Side-chain substitutions in a nanobody against an ABM domain protein

The target is an ABM domain-containing protein, and the sequence shown may be a single domain of it. The site spans a helical surface and the loops beside it. The binder is a 118-residue nanobody, numbered sequentially rather than by an antibody scheme.

Target sequence: MESARLDVLSGREEDFLAAFTEARPLIAVQPGFRSLELRRCLDEGRGSRFLLQVEWETLADHTEGFRRSAEYERWRTLLHPYYSPFPEVEHYGEPVLTA

Starting binder: QVQLVESGGGLVRPGGSLRLSCAASGSISSFFFMGWYRQAPGKQRELVARIFSPGLINYADSVKGRFTISRDNAKNAVYLQMNSLKPEDTAVYYCNALSNTPDEEQYWGQGTQVTVSS

Structure prediction before any mutation:
Amino acid sequence: MESARLDVLSGREEDFLAAFTEARPLIAVQPGFRSLELRRCLDEGRGSRFLLQVEWETLADHTEGFRRSAEYERWRTLLHPYYSPFPEVEHYGEPVLTA
Amino acid sequence: QVQLVESGGGLVRPGGSLRLSCAASGSISSFFFMGWYRQAPGKQRELVARIFSPGLINYADSVKGRFTISRDNAKNAVYLQMNSLKPEDTAVYYCNALSNTPDEEQYWGQGTQVTVSS
């Protein structure tokens, strides 16, 4: 699972969401794509922060497949201008515990 | 190994101007974006200006009309022209860049001090 905390430029959140909506097909067509969730932070004073979580079949499907695709070039052109700072991306395995 | 080196900081009076420069050294061929952040004592680091390889530019609202960012792709360098400086612009200014590779490596400079004071 790919996970990133996205800090969006203040006042640009709705523009970001519109751009993200346009970008969704670019990632959804990728080999190994399973699902995507974008969640908005509820904490007071942090309404410009989002959590992106993407499920991939394999780590390489993200880091080698999508990141090297033509669709990724469009994805980053659409979305990267909204981030401040540029996000750290982390990858997690299958759940070690569930409830 | 990539290093970002800032220069051009200093002490200036209100209303004055400074030009910051940042040059990349090392074995990288290009950046997807280059830009400037600043951090005043006790405050969070904030975006000042950023320029992307396609030409898109971000400015903080507080500097629009006063600051101008430009880049020299052949030199992997970015510049910030700061006009009409105010005491509120006092901060350490950091160069920031993202590699134009699939790894998307992010780089930061060491910072240069800008002080606007009478």

On the target, the helices contribute Arg67, Arg68, Tyr72, Arg76, Thr77, His80 and Pro81, and the loops contribute Leu9, Tyr83, Ser84, Pro85 and Phe86. The nanobody meets this site with its three variable loops, CDR1 to CDR3, and part of its framework. All structures and binding effects here are computed, and only experiment could confirm them. Every substitution is in the binder, and each mutant is made from and compared with the best design so far, called the template.

If p.Leu98Val is engineered into the starting binder, the target is predicted to find it a tighter partner. Leu98 in CDR3 packs against the target's Phe86, and valine keeps that contact with one carbon fewer. Elsewhere, the binder's Glu104 gains a salt bridge to the target's Arg76, so the shorter side chain may let the loop settle more favorably. Val98 enters the template.

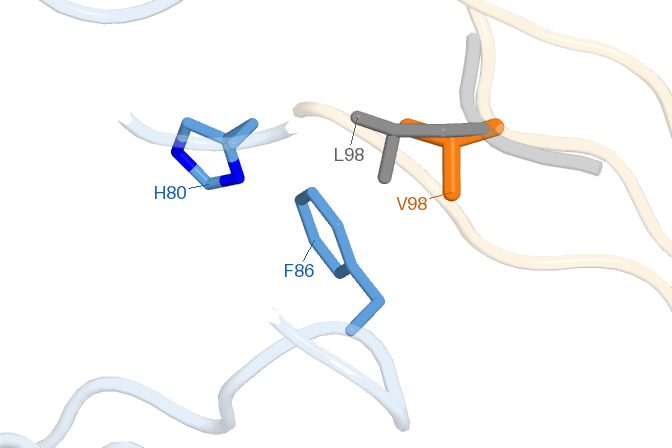
The p.Leu98Val substitution near target His80 and Phe86, with the old side chain in gray, the new one in orange and target residues in blue. Dashes in these pictures mark polar contacts in a single prediction; some don't hold up in repeat predictions, and the text doesn't count them.

The p.Phe52Ser variant is expected to bind far less strongly. Phe52 in CDR2 lies against the target's His80 and Pro81, and with serine the complex cannot be modelled reliably. Aromatic rings stack well on histidine and proline, and a small polar side chain probably leaves that surface uncovered.

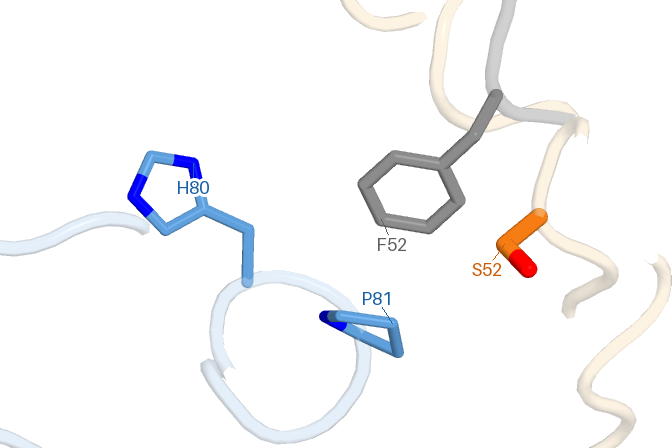
Position 52 in p.Phe52Ser, with target His80 and Pro81.

If p.Pro102Leu/p.Glu104Leu is introduced, predicted binding weakens sharply. In CDR3, Pro102 touches the target's Arg67 and Arg68 and hydrogen bonds to Arg67 through its backbone. Glu104 forms salt bridges with target Arg67 and Arg76, hydrogen bonds to Tyr72, and rests against Tyr72 and Phe86. The mutant has no dependable binding geometry. Losing a negative charge between arginines is a plausible cause, but the effects of the paired substitutions cannot be separated.

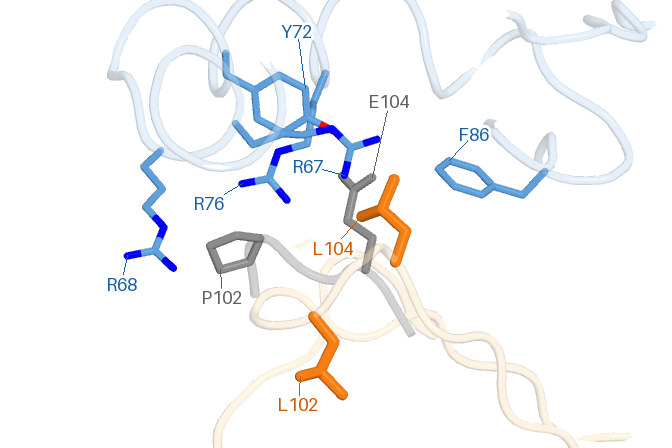
The p.Pro102Leu/p.Glu104Leu pair, with target Arg67, Arg68, Tyr72, Arg76 and Phe86.

In brief, the prediction for p.Thr101Asn is much worse. Thr101 in CDR3 only grazes the target's Arg76, yet the asparagine mutant cannot be placed with confidence. The contacts do not explain this, though threonine's branched side chain might help shape the loop.

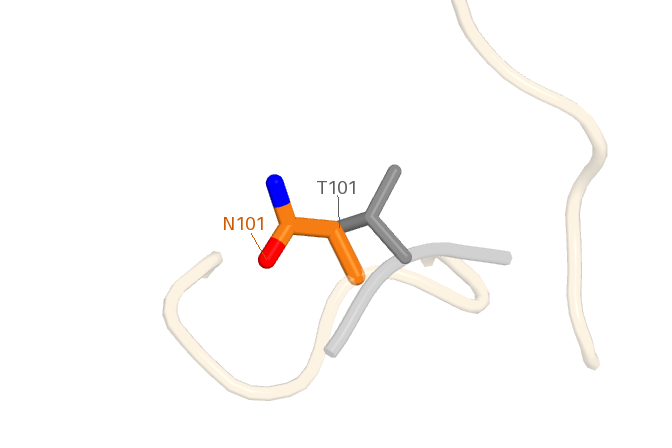
The p.Thr101Asn mutant laid onto the template's pose, with no target residue close enough to draw.

Given p.Leu56Ile, the variant is expected to surpass the template in binding. Both isomers at this CDR2 position pack against the target's Pro81, so the contacts offer no clear explanation. Isoleucine branches closer to the backbone and may simply fit the proline ring better. Ile56 joins Val98 in the template.

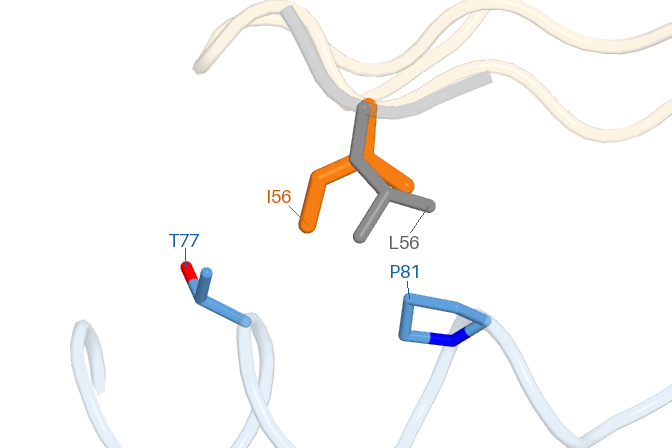
Position 56 in p.Leu56Ile, with target Thr77 and Pro81.

The substitution p.Val98Tyr makes the binder, as modelled, bind much worse. Valine's contact with the target's Phe86 gives way to an uncertain complex. With valine ahead of leucine and tyrosine far behind, the space beside Phe86 appears to suit a small nonpolar group.

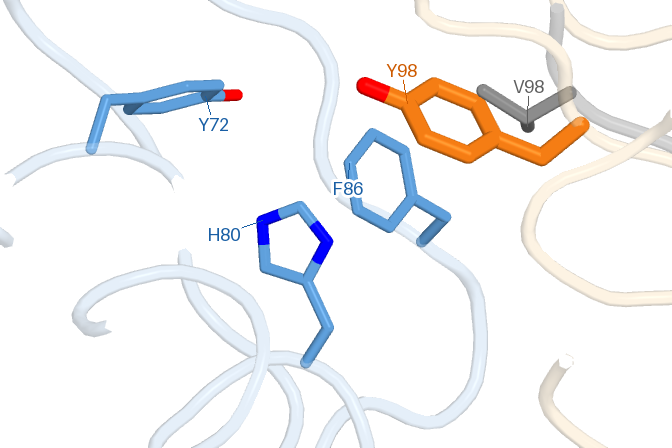
Position 98 in p.Val98Tyr, with target Tyr72, His80 and Phe86.

With p.Phe32Ser built in, the target is predicted to find the binder a looser partner. Phe32 in CDR1 covers the target's Arg76 and His80, whereas serine merely brushes Arg76. The binder also loses its Glu104 salt bridge to Arg76 and a contact that its Pro54 makes with target Thr77 in this template. Removing the ring seems to loosen the fit along this helix.

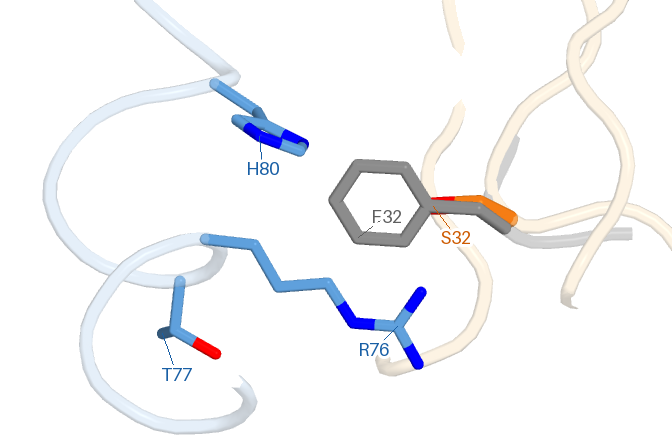
Position 32 in p.Phe32Ser, with target Arg76, Thr77 and His80.

The p.Asn58Phe variant probably binds far less strongly, according to the prediction. Asn58 in CDR2 makes only glancing contact with the target's Pro81, and phenylalanine yields no trustworthy arrangement of the two proteins. A light contact need not mean spare room, and the ring may crowd this edge of the site.

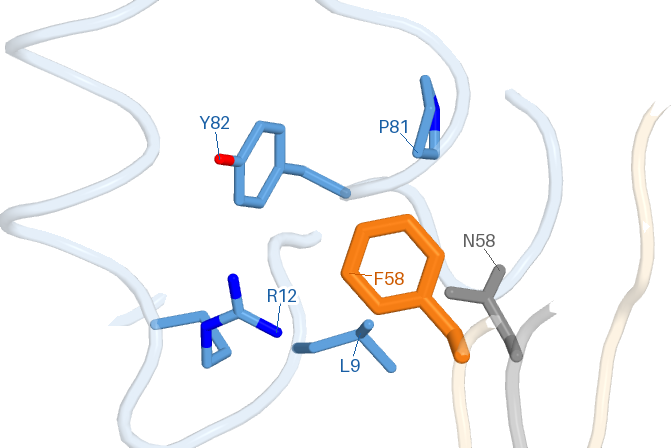
Position 58 in p.Asn58Phe, with target Leu9, Arg12, Pro81 and Tyr82.

Introducing p.Phe32Met is expected to weaken binding greatly. The ring that lies on the target's Arg76 and His80 becomes a flexible chain, and the model no longer settles on a binding position. Hydrophobicity alone seems insufficient here, although the contacts do not show why methionine fares worse than serine.

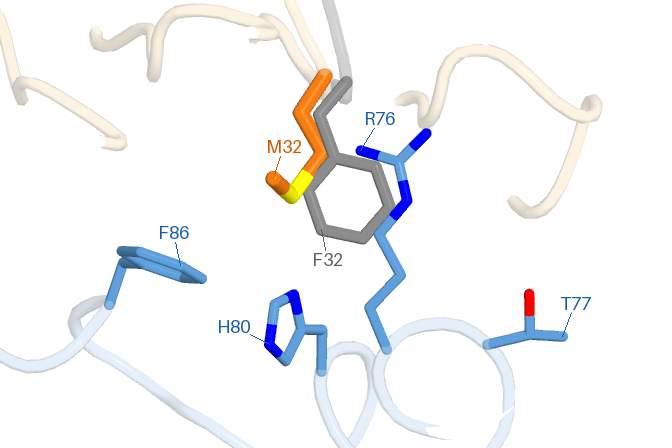
Position 32 in p.Phe32Met, with target Arg76, Thr77, His80 and Phe86.

Summed up briefly, p.Arg50Leu is predicted to be far worse. Arg50 in CDR2 hydrogen bonds to the backbone of the target's Tyr83. Leucine has no side-chain donor and scarcely reaches that residue, and the binder's Pro54 loses contact with target Thr77. This part of the target appears to need a polar partner for its main chain.

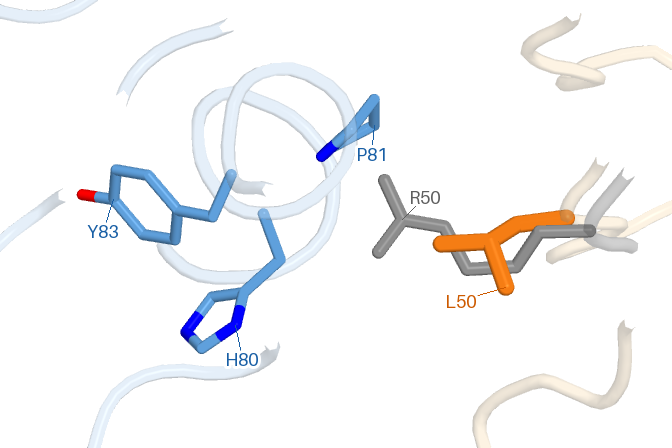
Position 50 in p.Arg50Leu, with target His80, Pro81 and Tyr83.

Given p.Arg50Lys, the variant is expected to fall far short of the template. Lysine keeps the positive charge, but where arginine bonds to the target's Tyr83 backbone, this mutant gives no credible complex. Charge is apparently not enough, and arginine's longer reach and flat, donor-rich guanidinium group may be what matters.

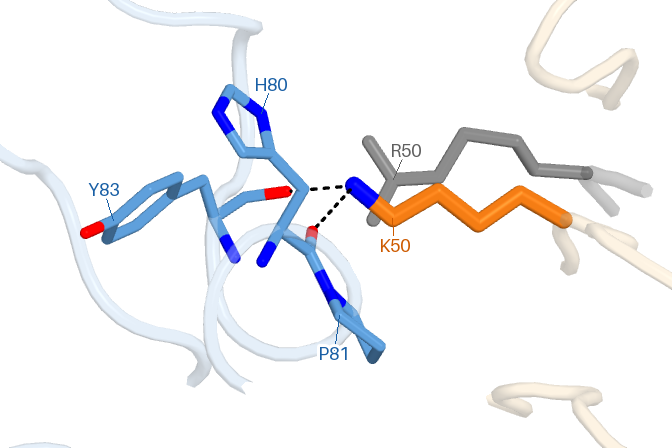
Position 50 in p.Arg50Lys, with target His80, Pro81 and Tyr83.

The substitution p.Arg50Met makes the modelled binder bind much less well. Methionine resembles arginine's long stem without its polar tip. As with leucine, the hydrogen bond to target Tyr83 dwindles to a faint touch and the binder's Pro54 leaves target Thr77, which again points to the tip.

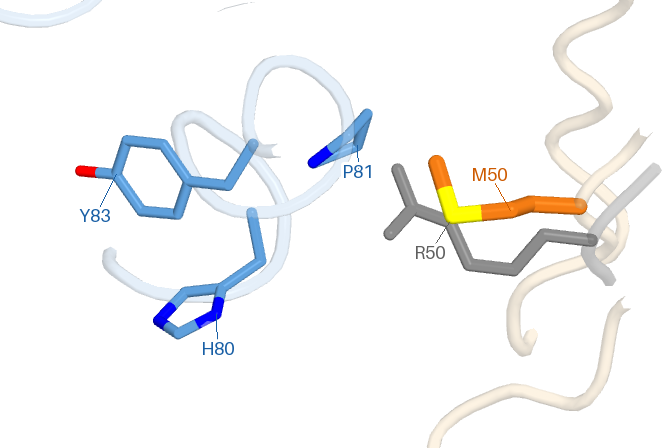
Position 50 in p.Arg50Met, with target His80, Pro81 and Tyr83.

If p.Phe32Tyr is engineered in, the target is expected to find a much looser partner. Tyrosine keeps the packing on target Arg76 and His80 and adds a hydrogen bond to the Arg76 backbone, while the binder's Pro54 loses target Thr77. These changes do not readily account for so large a drop. An added hydrogen bond is no guarantee of improvement.

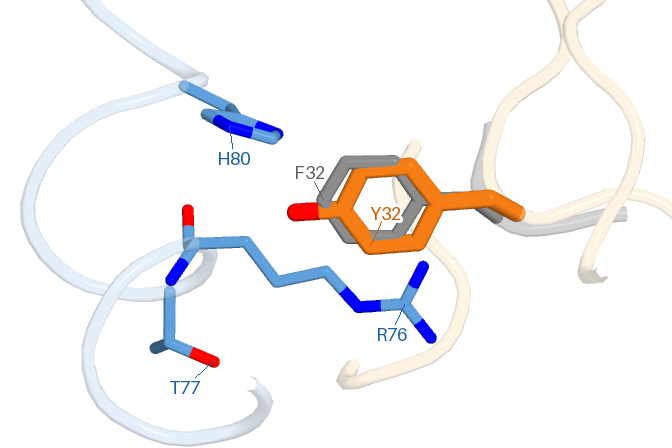
Position 32 in p.Phe32Tyr, with target Arg76, Thr77 and His80.

The p.Arg50Phe variant is predicted to bind far less strongly. A phenyl ring is flat like a guanidinium group but cannot donate arginine's hydrogen bond to the target's Tyr83 backbone, and the mutant's placement is unresolved. Shape alone seems no more able to replace arginine than charge or length.

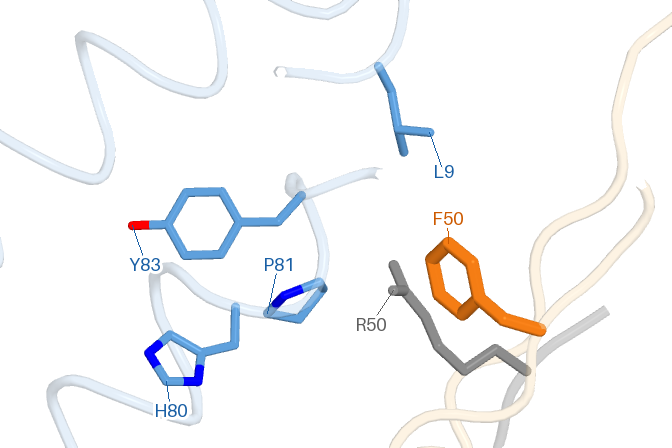
Position 50 in p.Arg50Phe, with target Leu9, His80, Pro81 and Tyr83.

If p.Pro102Tyr is introduced, computed binding stays about the same. Tyrosine preserves proline's backbone hydrogen bond to target Arg67 and its packing on Arg67 and Arg68, and adds a hydrogen bond to Arg68. The position may rely mostly on its main chain, which hints, without proof, that Glu104 was the costlier loss in the earlier double mutant. The template keeps Pro102.

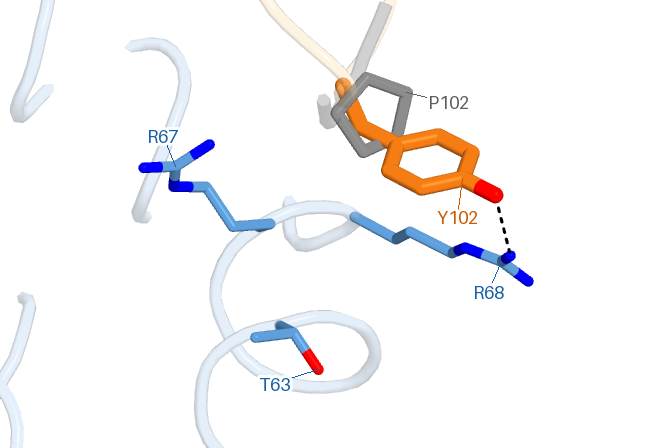
Position 102 in p.Pro102Tyr, with target Thr63, Arg67 and Arg68.

The short verdict on p.Phe32Leu/p.Ile56Asn is a much worse prediction. The pair removes the ring from target Arg76 and His80 and puts a polar amide in place of the isoleucine on target Pro81. No reliable complex emerges, and either substitution or both could be responsible.

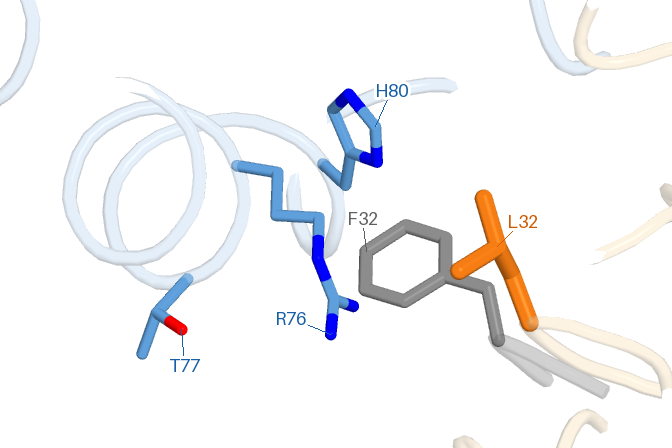
The p.Phe32Leu substitution of this pair, with target Arg76, Thr77 and His80.

Given p.Phe33Ile, the variant is expected to trail the template by a wide margin. Isoleucine at this CDR1 position still packs on the target's Phe86, as phenylalanine does. However, the framework loses its hold on target Ser84, both the hydrogen bond from Tyr37 and the packing by Leu47. The Phe33 ring may therefore position the target's loop against the framework.

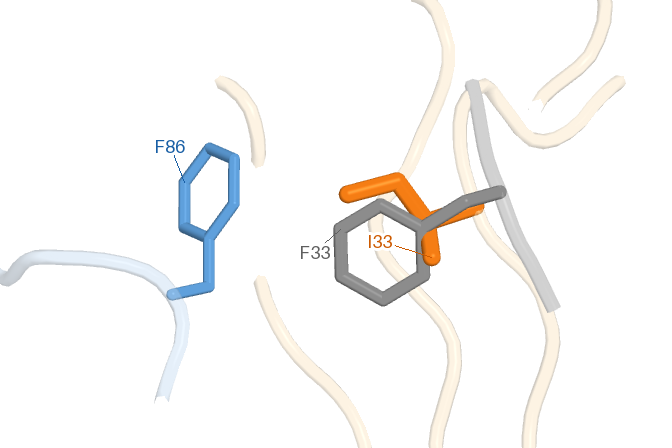
Position 33 in p.Phe33Ile, with target Phe86.

The pair p.Phe32Trp/p.Gln106Glu makes the binder, by prediction, bind the target better. Tryptophan keeps the packing on target Arg76, extends it to Thr77 and hydrogen bonds to His80. In CDR3, Gln106 rests on target Phe86, whereas glutamate hardly touches it. The broad indole ring could explain the gain, as could extra negative charge facing an arginine-rich site, and neither substitution is tested alone. The binder's Pro54 loses target Thr77 here too, so that contact seems dispensable. Both substitutions enter the template.

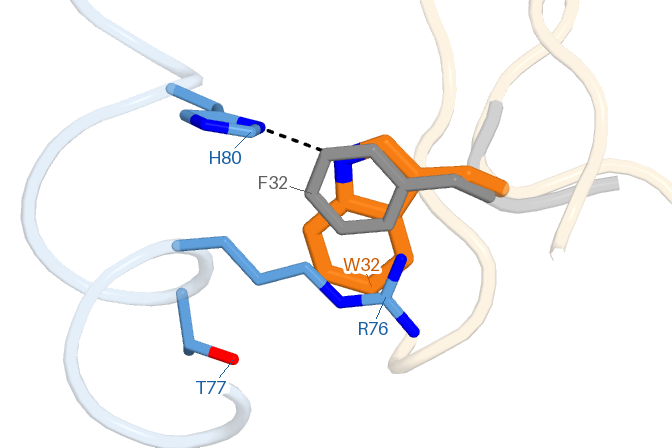
The p.Phe32Trp substitution of this pair, with target Arg76, Thr77 and His80.

The best design overall is thus p.Phe32Trp/p.Leu56Ile/p.Leu98Val/p.Gln106Glu. It is predicted to bind far better than the starting nanobody, and its interface is modelled with confidence.

Final binder: QVQLVESGGGLVRPGGSLRLSCAASGSISSFWFMGWYRQAPGKQRELVARIFSPGIINYADSVKGRFTISRDNAKNAVYLQMNSLKPEDTAVYYCNAVSNTPDEEEYWGQGTQVTVSS

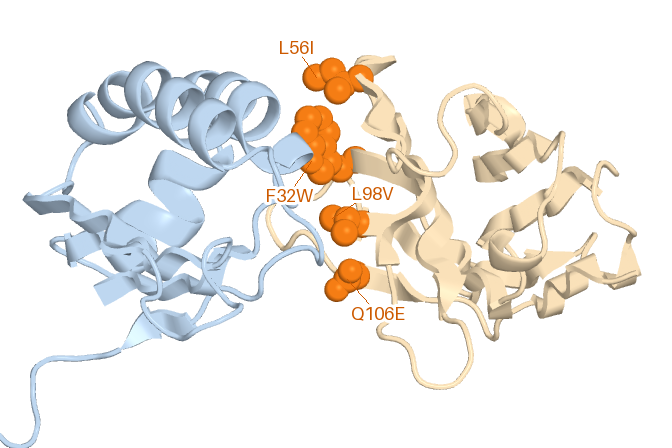
The final complex, with the target in pale blue, the binder in pale orange and the side chains that differ from the start as orange spheres.

Along the target's helical surface, the predictions favor aromatic rings with a particular fit. Binder position 32 does best with tryptophan against Arg76, Thr77 and His80, at least alongside Glu106, and phenylalanine also serves. Phe52 covers target His80 and Pro81, with Ile56 also on Pro81. Around the target's Phe86, the preference is for the Phe33 ring and a compact Val98, with framework Tyr37 and Leu47 holding target Ser84.

Among polar groups, the predictions favor Arg50, which in the final model bonds to the backbone of target Pro81 and Tyr83, and a small amide at 58, where asparagine bonds to the Pro81 backbone. The final design also keeps the acidic Glu104 between target Arg67 and Arg76, and Asn100 bonded to Arg76. Position 102 accepts proline or tyrosine, while Thr101 is best retained despite its slight contact. The changes to avoid are replacing Arg50 even with lysine, removing the ring at 33 or 52, placing bulky aromatics at 58 or 98, and using serine, methionine or tyrosine at 32.